Mutations in a nanobody directed at the phosphocarrier protein HPr

An arginine on one helix of HPr, the phosphocarrier protein from Halobacteria that served as the target, stood out in a largely acidic site. Beside it lay a phenylalanine and a second helix bearing acidic residues and alanines. Nothing was tested at the bench, and all structures and effects on binding were computed.

Target sequence: MERIVEVVPDAGLHARPASQLVQAANRFDSEITVGRAGGGDAVGANSMLAVTGLSIEHGESVRITADGDDAEAALDELEALLTTPVEDEEEDSE

Starting nanobody sequence: QVQLQESGGGLVQPGGSLRLSCAASGTTLKNHPLGWYRQAPGKERELVASILSIGLLRYAESVEGRFTISRDNVKNTLYLQMNSLKPEDTAMYYCRDYNTKSWGQGTQVTVSS

This is the structural model for those sequences.
């Protein structure tokens, strides 16, 4: 099962957004991979080093795959994390 | 030790309503990705509704508009409000906390005339 998701967090798949994705992927029993939607190598979503090594930035699209009994729930969670700002910070920027 | 306990199932006529509860102990449900699953006789367990870690709600197509998932952080309880029940909703219903990888024991819902 797979989905194509545009990365919304400003940091892309680095720092806190990458950490949140990796932690979320580890909650599910499914085997989860992430890669650039335009093609290229996919990596295990459970490795902080591998995920950040993709060098995926804000606004790029990724392909997420999940294989397992909870794949649908896994994809729903990961999509939500990637399409939502990382923090619950109130932002009143001018 | 984490425990999830479902309740609120029962026998109801078509068009009726039930509210399922899933009380948690040994953990707090706040910010956890959570779900309700069901398993009808002879079928695989299926996802019915979920709360994502960010609070966004998801529903299976077969129940959208009829079922509502919610969480009460004060009571540490997950709910499933089921309206306009149909015979095909008959199943054992289970709650799931993905953060702790916990399942409840299940509560039976039976919809028949």
């Amino acid at each position: 099962m797979e989905r194509i998701v545009e990365v919304v967090p400003d940091a892309g798949l680095h720092a806190r957004p990458a950490s949140q994705l990796v932690q979320a992927a580890n909650r599910f029993d499914s085997e989860i991979t992430v890669g650039r939607a335009g093609g290229g190598d996919a990596v295990g979503a459970n490795s902080m080093l591998a995920v950040t090594g993709l060098s995926i930035e804000h606004g790029e699209s990724v392909r997420i795959t999940a294989d397992g009994d909870d794949a649908e729930a896994a994809l729903d969670e990961l999509e939500a994390l990637l399409t939502t700002p990382v923090e619950d910070e109130e932002e009143d920027s001018e | 030790q984490v425990q999830l306990q479902e309740s609120g199932g029962g026998l109801v006529q078509p068009g009726g309503s039930l509210r399922l509860s899933c009380a948690a102990s040994g953990t707090t449900l706040k910010n956890h990705p959570l779900g309700w699953y069901r398993q009808a006789p002879g079928k695989e367990r299926e996802l019915v509704a979920s709360i994502l870690s960010i609070g966004l709600l998801r529903y299976a197509e077969s129940v959208e508009g009829r079922f509502t998932i919610s969480r009460d952080n004060v009571k540490n309880t997950l709910y499933l409000q089921m309206n306009s029940l149909k015979p095909e909703d008959t199943a054992m219903y289970y709650c799931r906390d993905y953060n702790t990888k916990s399942w409840g024991q299940g509560t039976q819902v039976t919809v028949s005339s």

Residues were numbered sequentially along each chain, without an antibody numbering scheme. At the start, the binder's CDR3 met target Asn26 through Asp29, while CDR2 lay along the helix carrying target Asp76, Glu77 and Ala80. Binder Pro33 in CDR1 touched target Glu77, and framework Leu47 rested on target Glu72 and Ala73. Every mutation was in the binder, and each variant was made from and compared with the working design, the best one so far.

Introducing R58K and N99D was predicted to raise binding. In CDR2, Arg58 had rested against target Asp76; lysine kept that contact and added a salt bridge, although it lay near the like charge of target Arg3. In CDR3, the hydrogen bond from Asn99 to target Arg27 became a salt bridge from Asp99. Binder Ile54 lost contact with target Thr84. Either new charge pair could have explained the gain, and both mutations entered the working design.

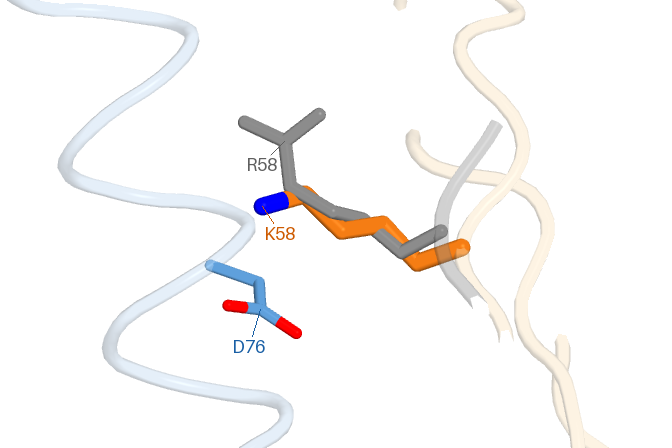
R58K near target Asp76, with the old side chain in gray, the new one in orange and target residues in blue. Dashes in these pictures mark polar contacts in a single prediction; only those that persist from model to model count as bonds in the text.

By the model's reckoning, the L52I and D99T variant was a far weaker binder than the working design. Leu52 in CDR2 had leaned on target Asp76, and Asp99 had paired with target Arg27. Threonine removed that negative charge, and isoleucine moved a branch closer to the backbone. No reliable binding geometry emerged to show which mattered, and neither mutation was kept.

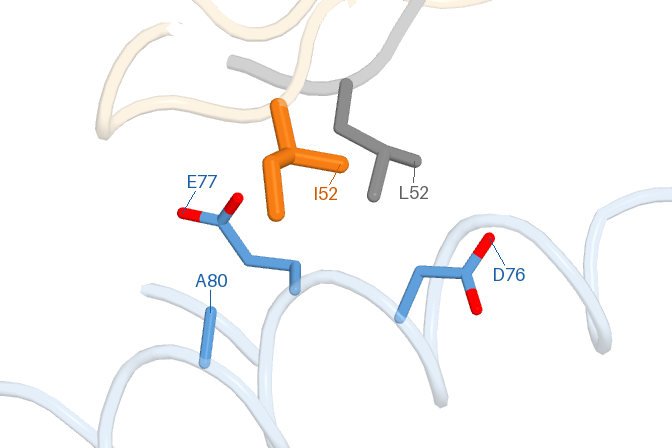
L52I with target Asp76, Glu77 and Ala80.

When L52G was modeled, the complex was destabilized. Glycine gave up the contact with target Asp76 and only grazed Glu77, and binder Lys101 lost its hydrogen bond to the backbone of target Asn26. New contacts with target Phe28, Ala80 and Thr84 did not compensate, suggesting that the leucine's bulk helped seat the binder. Leu52 stayed.

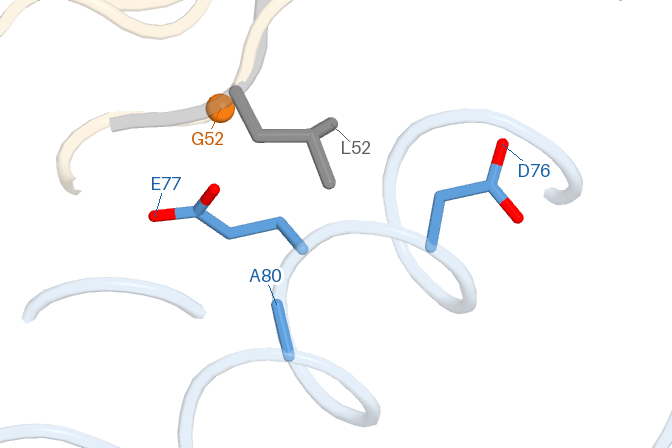
L52G with target Asp76, Glu77 and Ala80.

With P33I, predicted binding went up. In the working design, Pro33 in CDR1 had rested on target Arg27, whereas isoleucine reached Arg27, Phe28 and Glu77 together. It probably filled the space between the aromatic ring and the nonpolar stems of the two charged side chains. Binder Ile54 also regained target Thr84, and Asp99 packed against target Arg27. The mutation was carried forward.

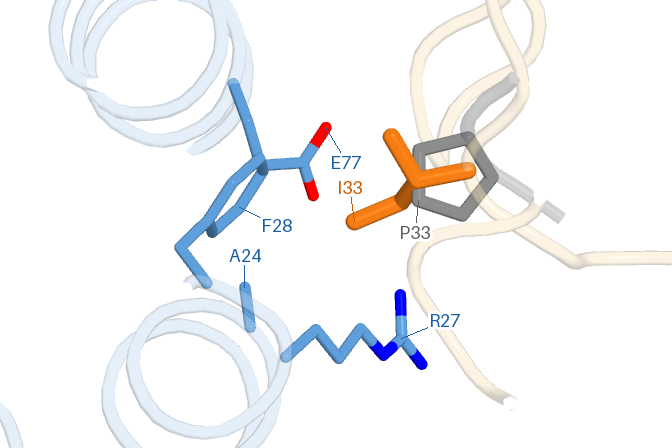
P33I among target Ala24, Arg27, Phe28 and Glu77.

Versus the working design, the I33F variant was probably much the weaker binder. Phenylalanine still touched target Phe28 and Glu77 but traded Arg27 for Ala73. Binder Lys101 lost its salt bridge to target Asp29 and a hydrogen bond to the Arg27 backbone, and Leu47 left target Glu72. Although other contacts formed, the ring appeared too large to fit without shifting its neighbors, and Ile33 remained.

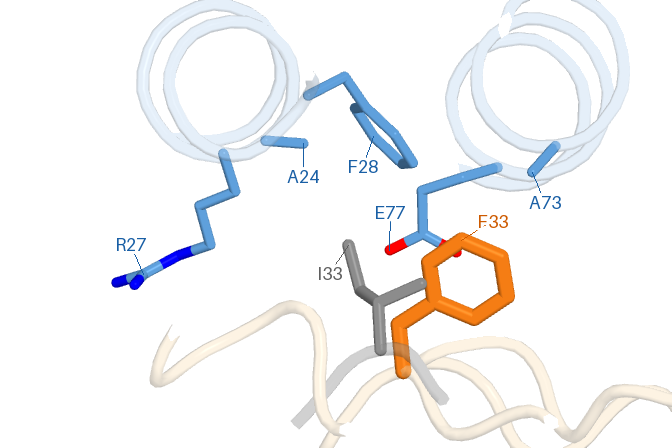
I33F among target Arg27, Phe28, Ala73 and Glu77.

Introducing I33V and S53G was expected to lower binding. Valine, a carbon shorter than isoleucine, kept target Arg27 and Glu77 but no longer reached Phe28. Ser53 in CDR2 had hydrogen-bonded to target Glu77 through both backbone and side chain, and glycine preserved only the backbone bond. Either loss could have been responsible, and the variant was set aside.

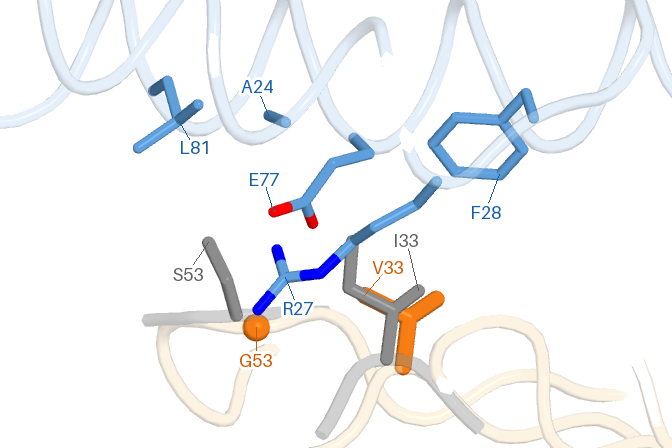
I33V and S53G with target Arg27, Phe28, Glu77 and Leu81.

The L52I and L56F variant was, by the model's estimate, a much weaker binder. Leu52 had by then spanned target Asp76 and Glu77, but isoleucine contacted only Glu77, so leucine's shape seemed to matter as well as its size. Nearby in CDR2, Leu56 had brushed target Ala80, and phenylalanine merely skimmed Ala80 and Thr84. The two effects were not separated, and both leucines were retained.

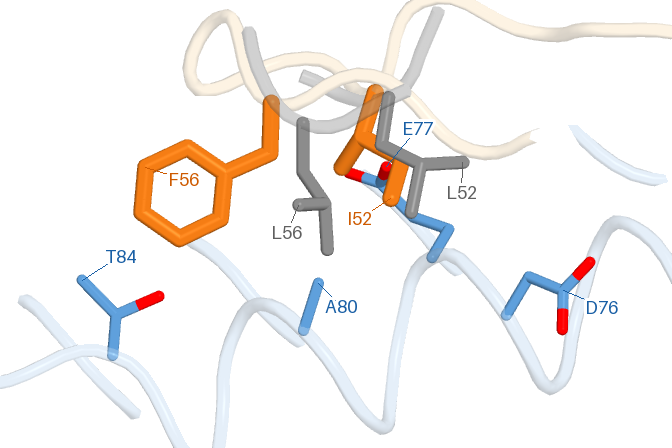
L52I and L56F with target Asp76, Glu77, Ala80 and Thr84.

When N31F and L52A were modeled together, the complex was strongly destabilized. Asn31 in CDR1 had made a glancing contact with target Arg27, while phenylalanine found no stable partner. Ala52 left target Asp76 and only lightly touched Glu77 and Ala80, resembling the earlier loss with glycine. Binder Leu56 settled on target Ala80 and Lys58 paired with target Glu79, but these gains were insufficient, and the working design was unchanged.

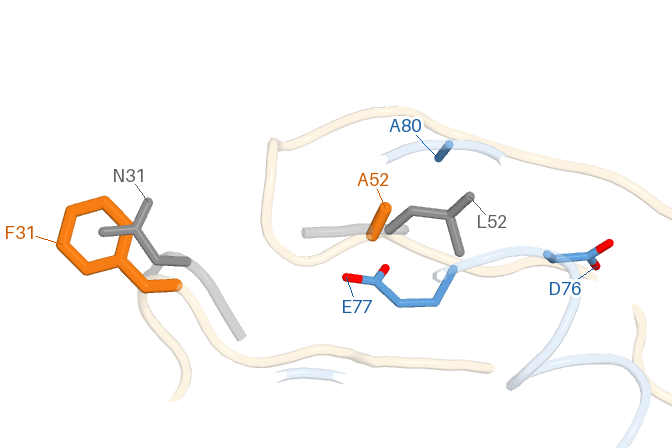
L52A and N31F, shown with target Asp76, Glu77 and Ala80.

For L56A and K101Y, computed binding rose. Ala56 gave up the marginal contact with target Ala80, and binder Ile54 again left target Thr84. Lys101 in CDR3 had formed a salt bridge with target Asp29 and a hydrogen bond to the Arg27 backbone. Tyrosine instead lay against Arg27 and hydrogen-bonded to the backbone of target Asn26. An aromatic ring suits the flat, charged end of an arginine and may have outweighed the lost salt bridge, although neither mutation was examined alone. Both joined the working design.

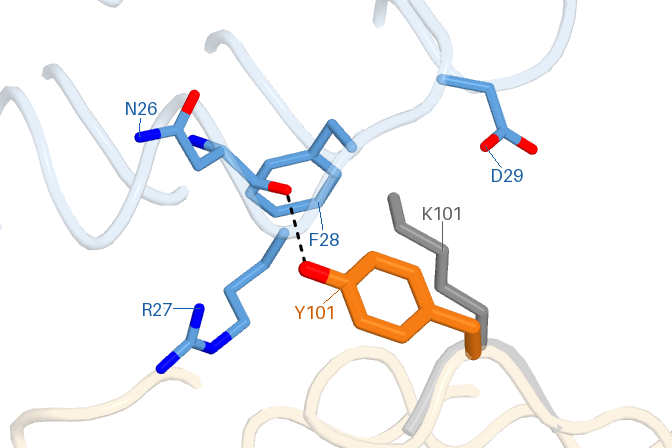
K101Y beside target Asn26, Arg27, Phe28 and Asp29.

Against this working design, the I33L and Y98K variant was predicted to bind far more weakly. Ile33 and the CDR3 residue Tyr98 had both contacted target Phe28, with Tyr98 also covering Ala73. Reshaping one and replacing the other with a charged chain plausibly disrupted this nonpolar cluster, but the model found no dependable placement to confirm it. Neither mutation was adopted.

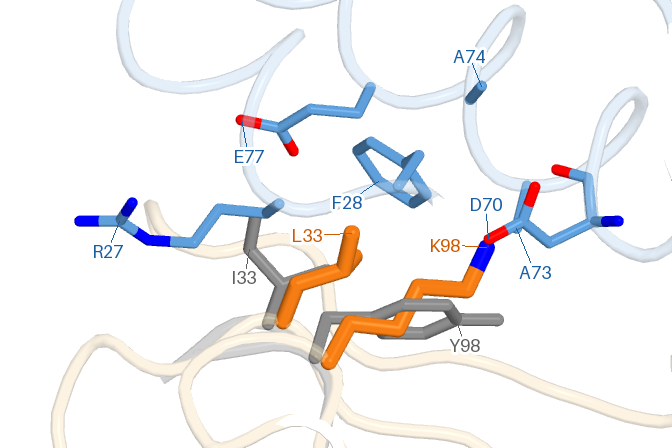
Y98K and I33L, overlaid on the working design's pose, with target Arg27, Phe28, Ala73 and Glu77.

Introducing I33P and D99N, both returns to starting residues, was predicted to lower binding sharply. Proline touched target Arg27 and Glu77 but missed Phe28, and Asn99 offered Arg27 a hydrogen bond in place of the salt bridge. The result agreed with the earlier gains at these positions without apportioning the loss. Ile33 and Asp99 stayed.

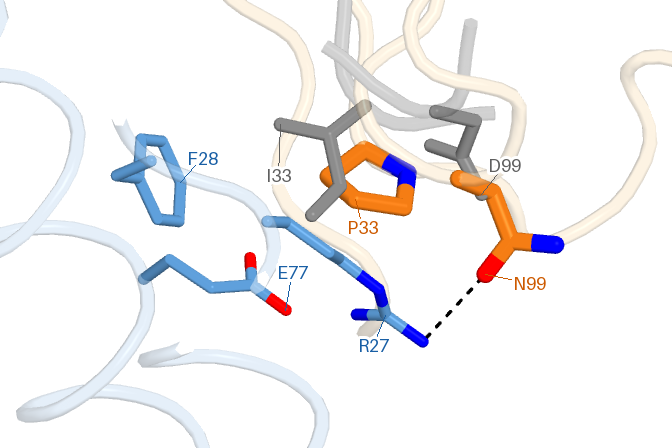
I33P and D99N with target Arg27, Phe28 and Glu77.

In the model's assessment, the S53G and D99E variant was a far weaker binder. Gly53 again lacked the side-chain hydrogen bond to target Glu77. Glu99 kept the salt bridge with target Arg27 and also packed against it, so the contacts did not readily explain the size of the drop. The longer, more flexible acid may have added to the cost of losing the serine hydroxyl. The variant was discarded.

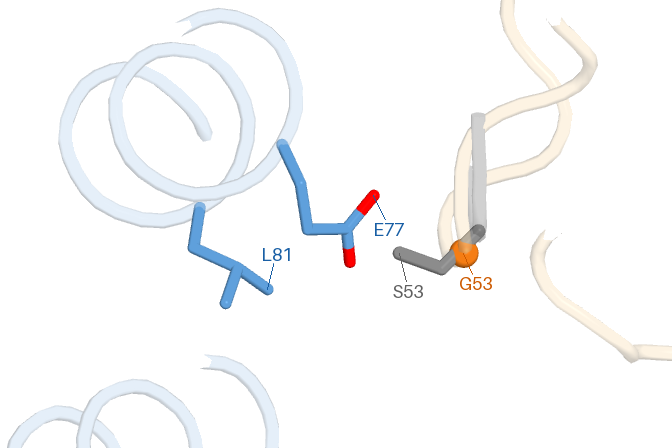
S53G beside target Glu77 and Leu81.

When S53I and Y98F were modeled, the complex became much less stable, with no trustworthy pose. Isoleucine put a bulky nonpolar group where Ser53 had hydrogen-bonded to target Glu77. Phenylalanine kept the ring that Tyr98 had laid on target Phe28 and Ala73, losing only its hydroxyl. The change at position 53 was chemically the harsher, but its share was unknown, and neither was retained.

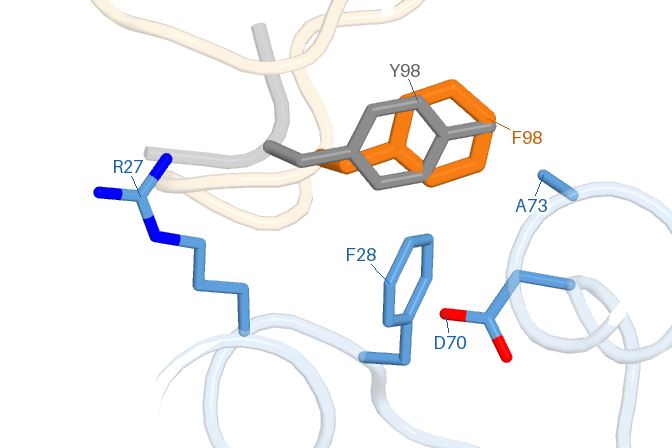
Y98F with target Arg27, Phe28, Asp70 and Ala73.

With S53P and R96Q, expected binding fell steeply. Proline has neither a hydroxyl nor a backbone amide hydrogen, so it could not donate hydrogen bonds to target Glu77 as serine had. Arg96 in CDR3 had formed a salt bridge with target Asp29, which neutral glutamine could not reproduce. The binder could not be placed with confidence, leaving these explanations tentative, and both mutations were dropped.

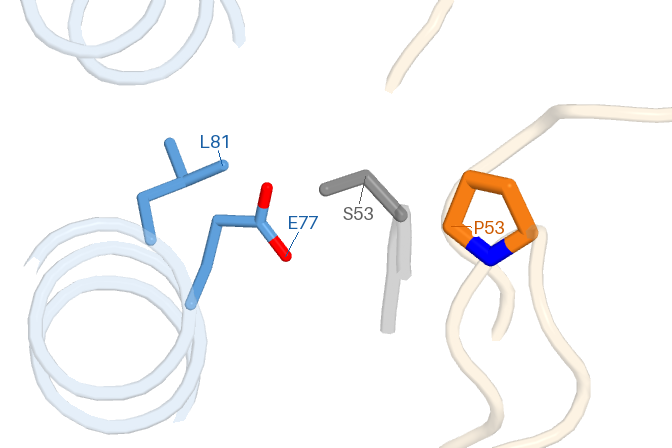
S53P, overlaid on the working design's pose, beside target Glu77 and Leu81.

Relative to the working design, the I54N and Y101F variant was likely to bind much more weakly. Ile54 in CDR2 had covered target Ala80, whereas polar asparagine made only faint contact with Ala80 and Thr84. Phe101 still lay against target Arg27 but, lacking the hydroxyl, lost the hydrogen bond to the Asn26 backbone. Both losses may have contributed, and Ile54 and Tyr101 were kept.

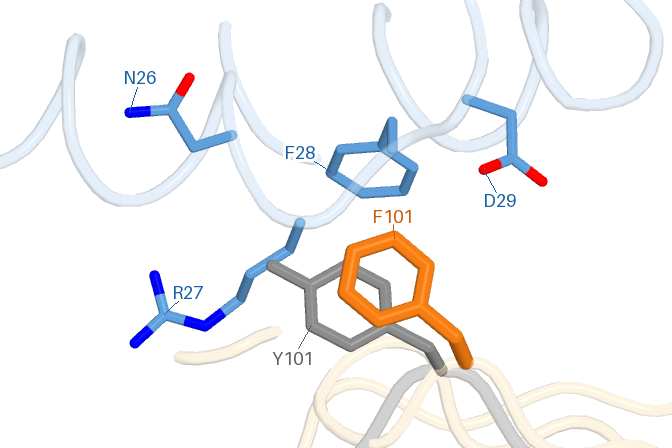
Y101F beside target Asn26, Arg27, Phe28 and Asp29.

Introducing L52R was predicted to reduce binding greatly. Leu52 had rested on target Asp76, and a positive charge might have seemed suited to that acid and neighboring Glu77, yet no credible pose resulted. Arginine may have been too long and polar for the space, or unfavorably close to binder Lys58. Leucine was retained.

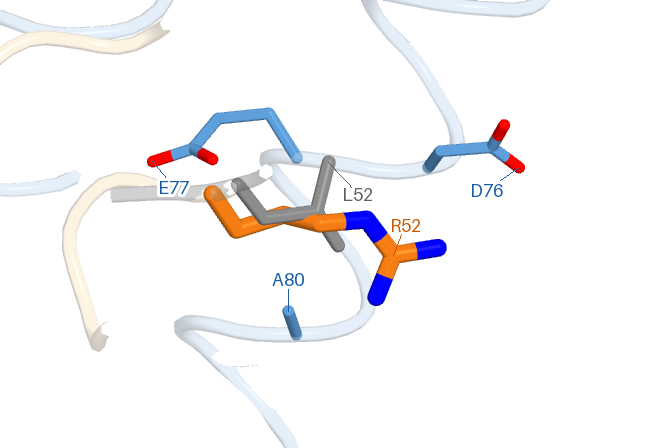
L52R with target Asp76, Glu77 and Ala80.

The best design overall carried P33I, L56A, R58K, N99D and K101Y. It was predicted to bind far better than the starting nanobody, although its modeled interface was only moderately certain.

Final nanobody sequence: QVQLQESGGGLVQPGGSLRLSCAASGTTLKNHILGWYRQAPGKERELVASILSIGALKYAESVEGRFTISRDNVKNTLYLQMNSLKPEDTAMYYCRDYDTYSWGQGTQVTVSS

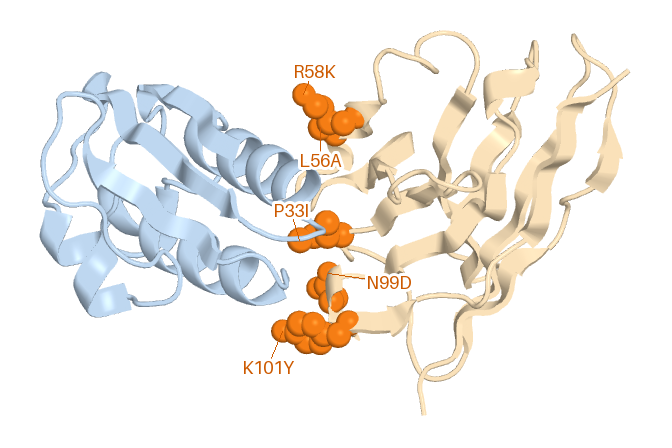
The final complex, with the target in pale blue, the binder in pale orange and side chains that differ from the start as orange spheres.

For this target, the predictions favored a closely fitted nonpolar center bordered by polar pairings. The clearest evidence, from single mutations, concerned binder positions 33 and 52. Isoleucine at 33 spanned target Arg27, Phe28 and Glu77; proline fell short of it, and phenylalanine appeared too large. Leucine at 52 suited target Asp76, and every variant that replaced it with a smaller, differently branched or charged residue fared worse.

The remaining preferences rested on paired mutations and were less certain. The predictions favored short, acidic Asp99 and aromatic, hydrogen-bonding Tyr101 around target Arg27, positive Arg96 opposite target Asp29, and the small hydroxyl-bearing Ser53 at target Glu77. They also favored Tyr98 over target Phe28 and Ala73, and nonpolar Ile54 over target Ala80. Lys58 remained against target Asp76, though without its salt bridge in the final model and still near target Arg3. Framework Leu47 was never varied, and position 56 needed no large side chain. The changes to avoid were those that crowded or hollowed out the center, removed hydrogen-bond donors, neutralized the charge pairs at positions 96 and 99, or added a charge at 52 simply because acids lay nearby.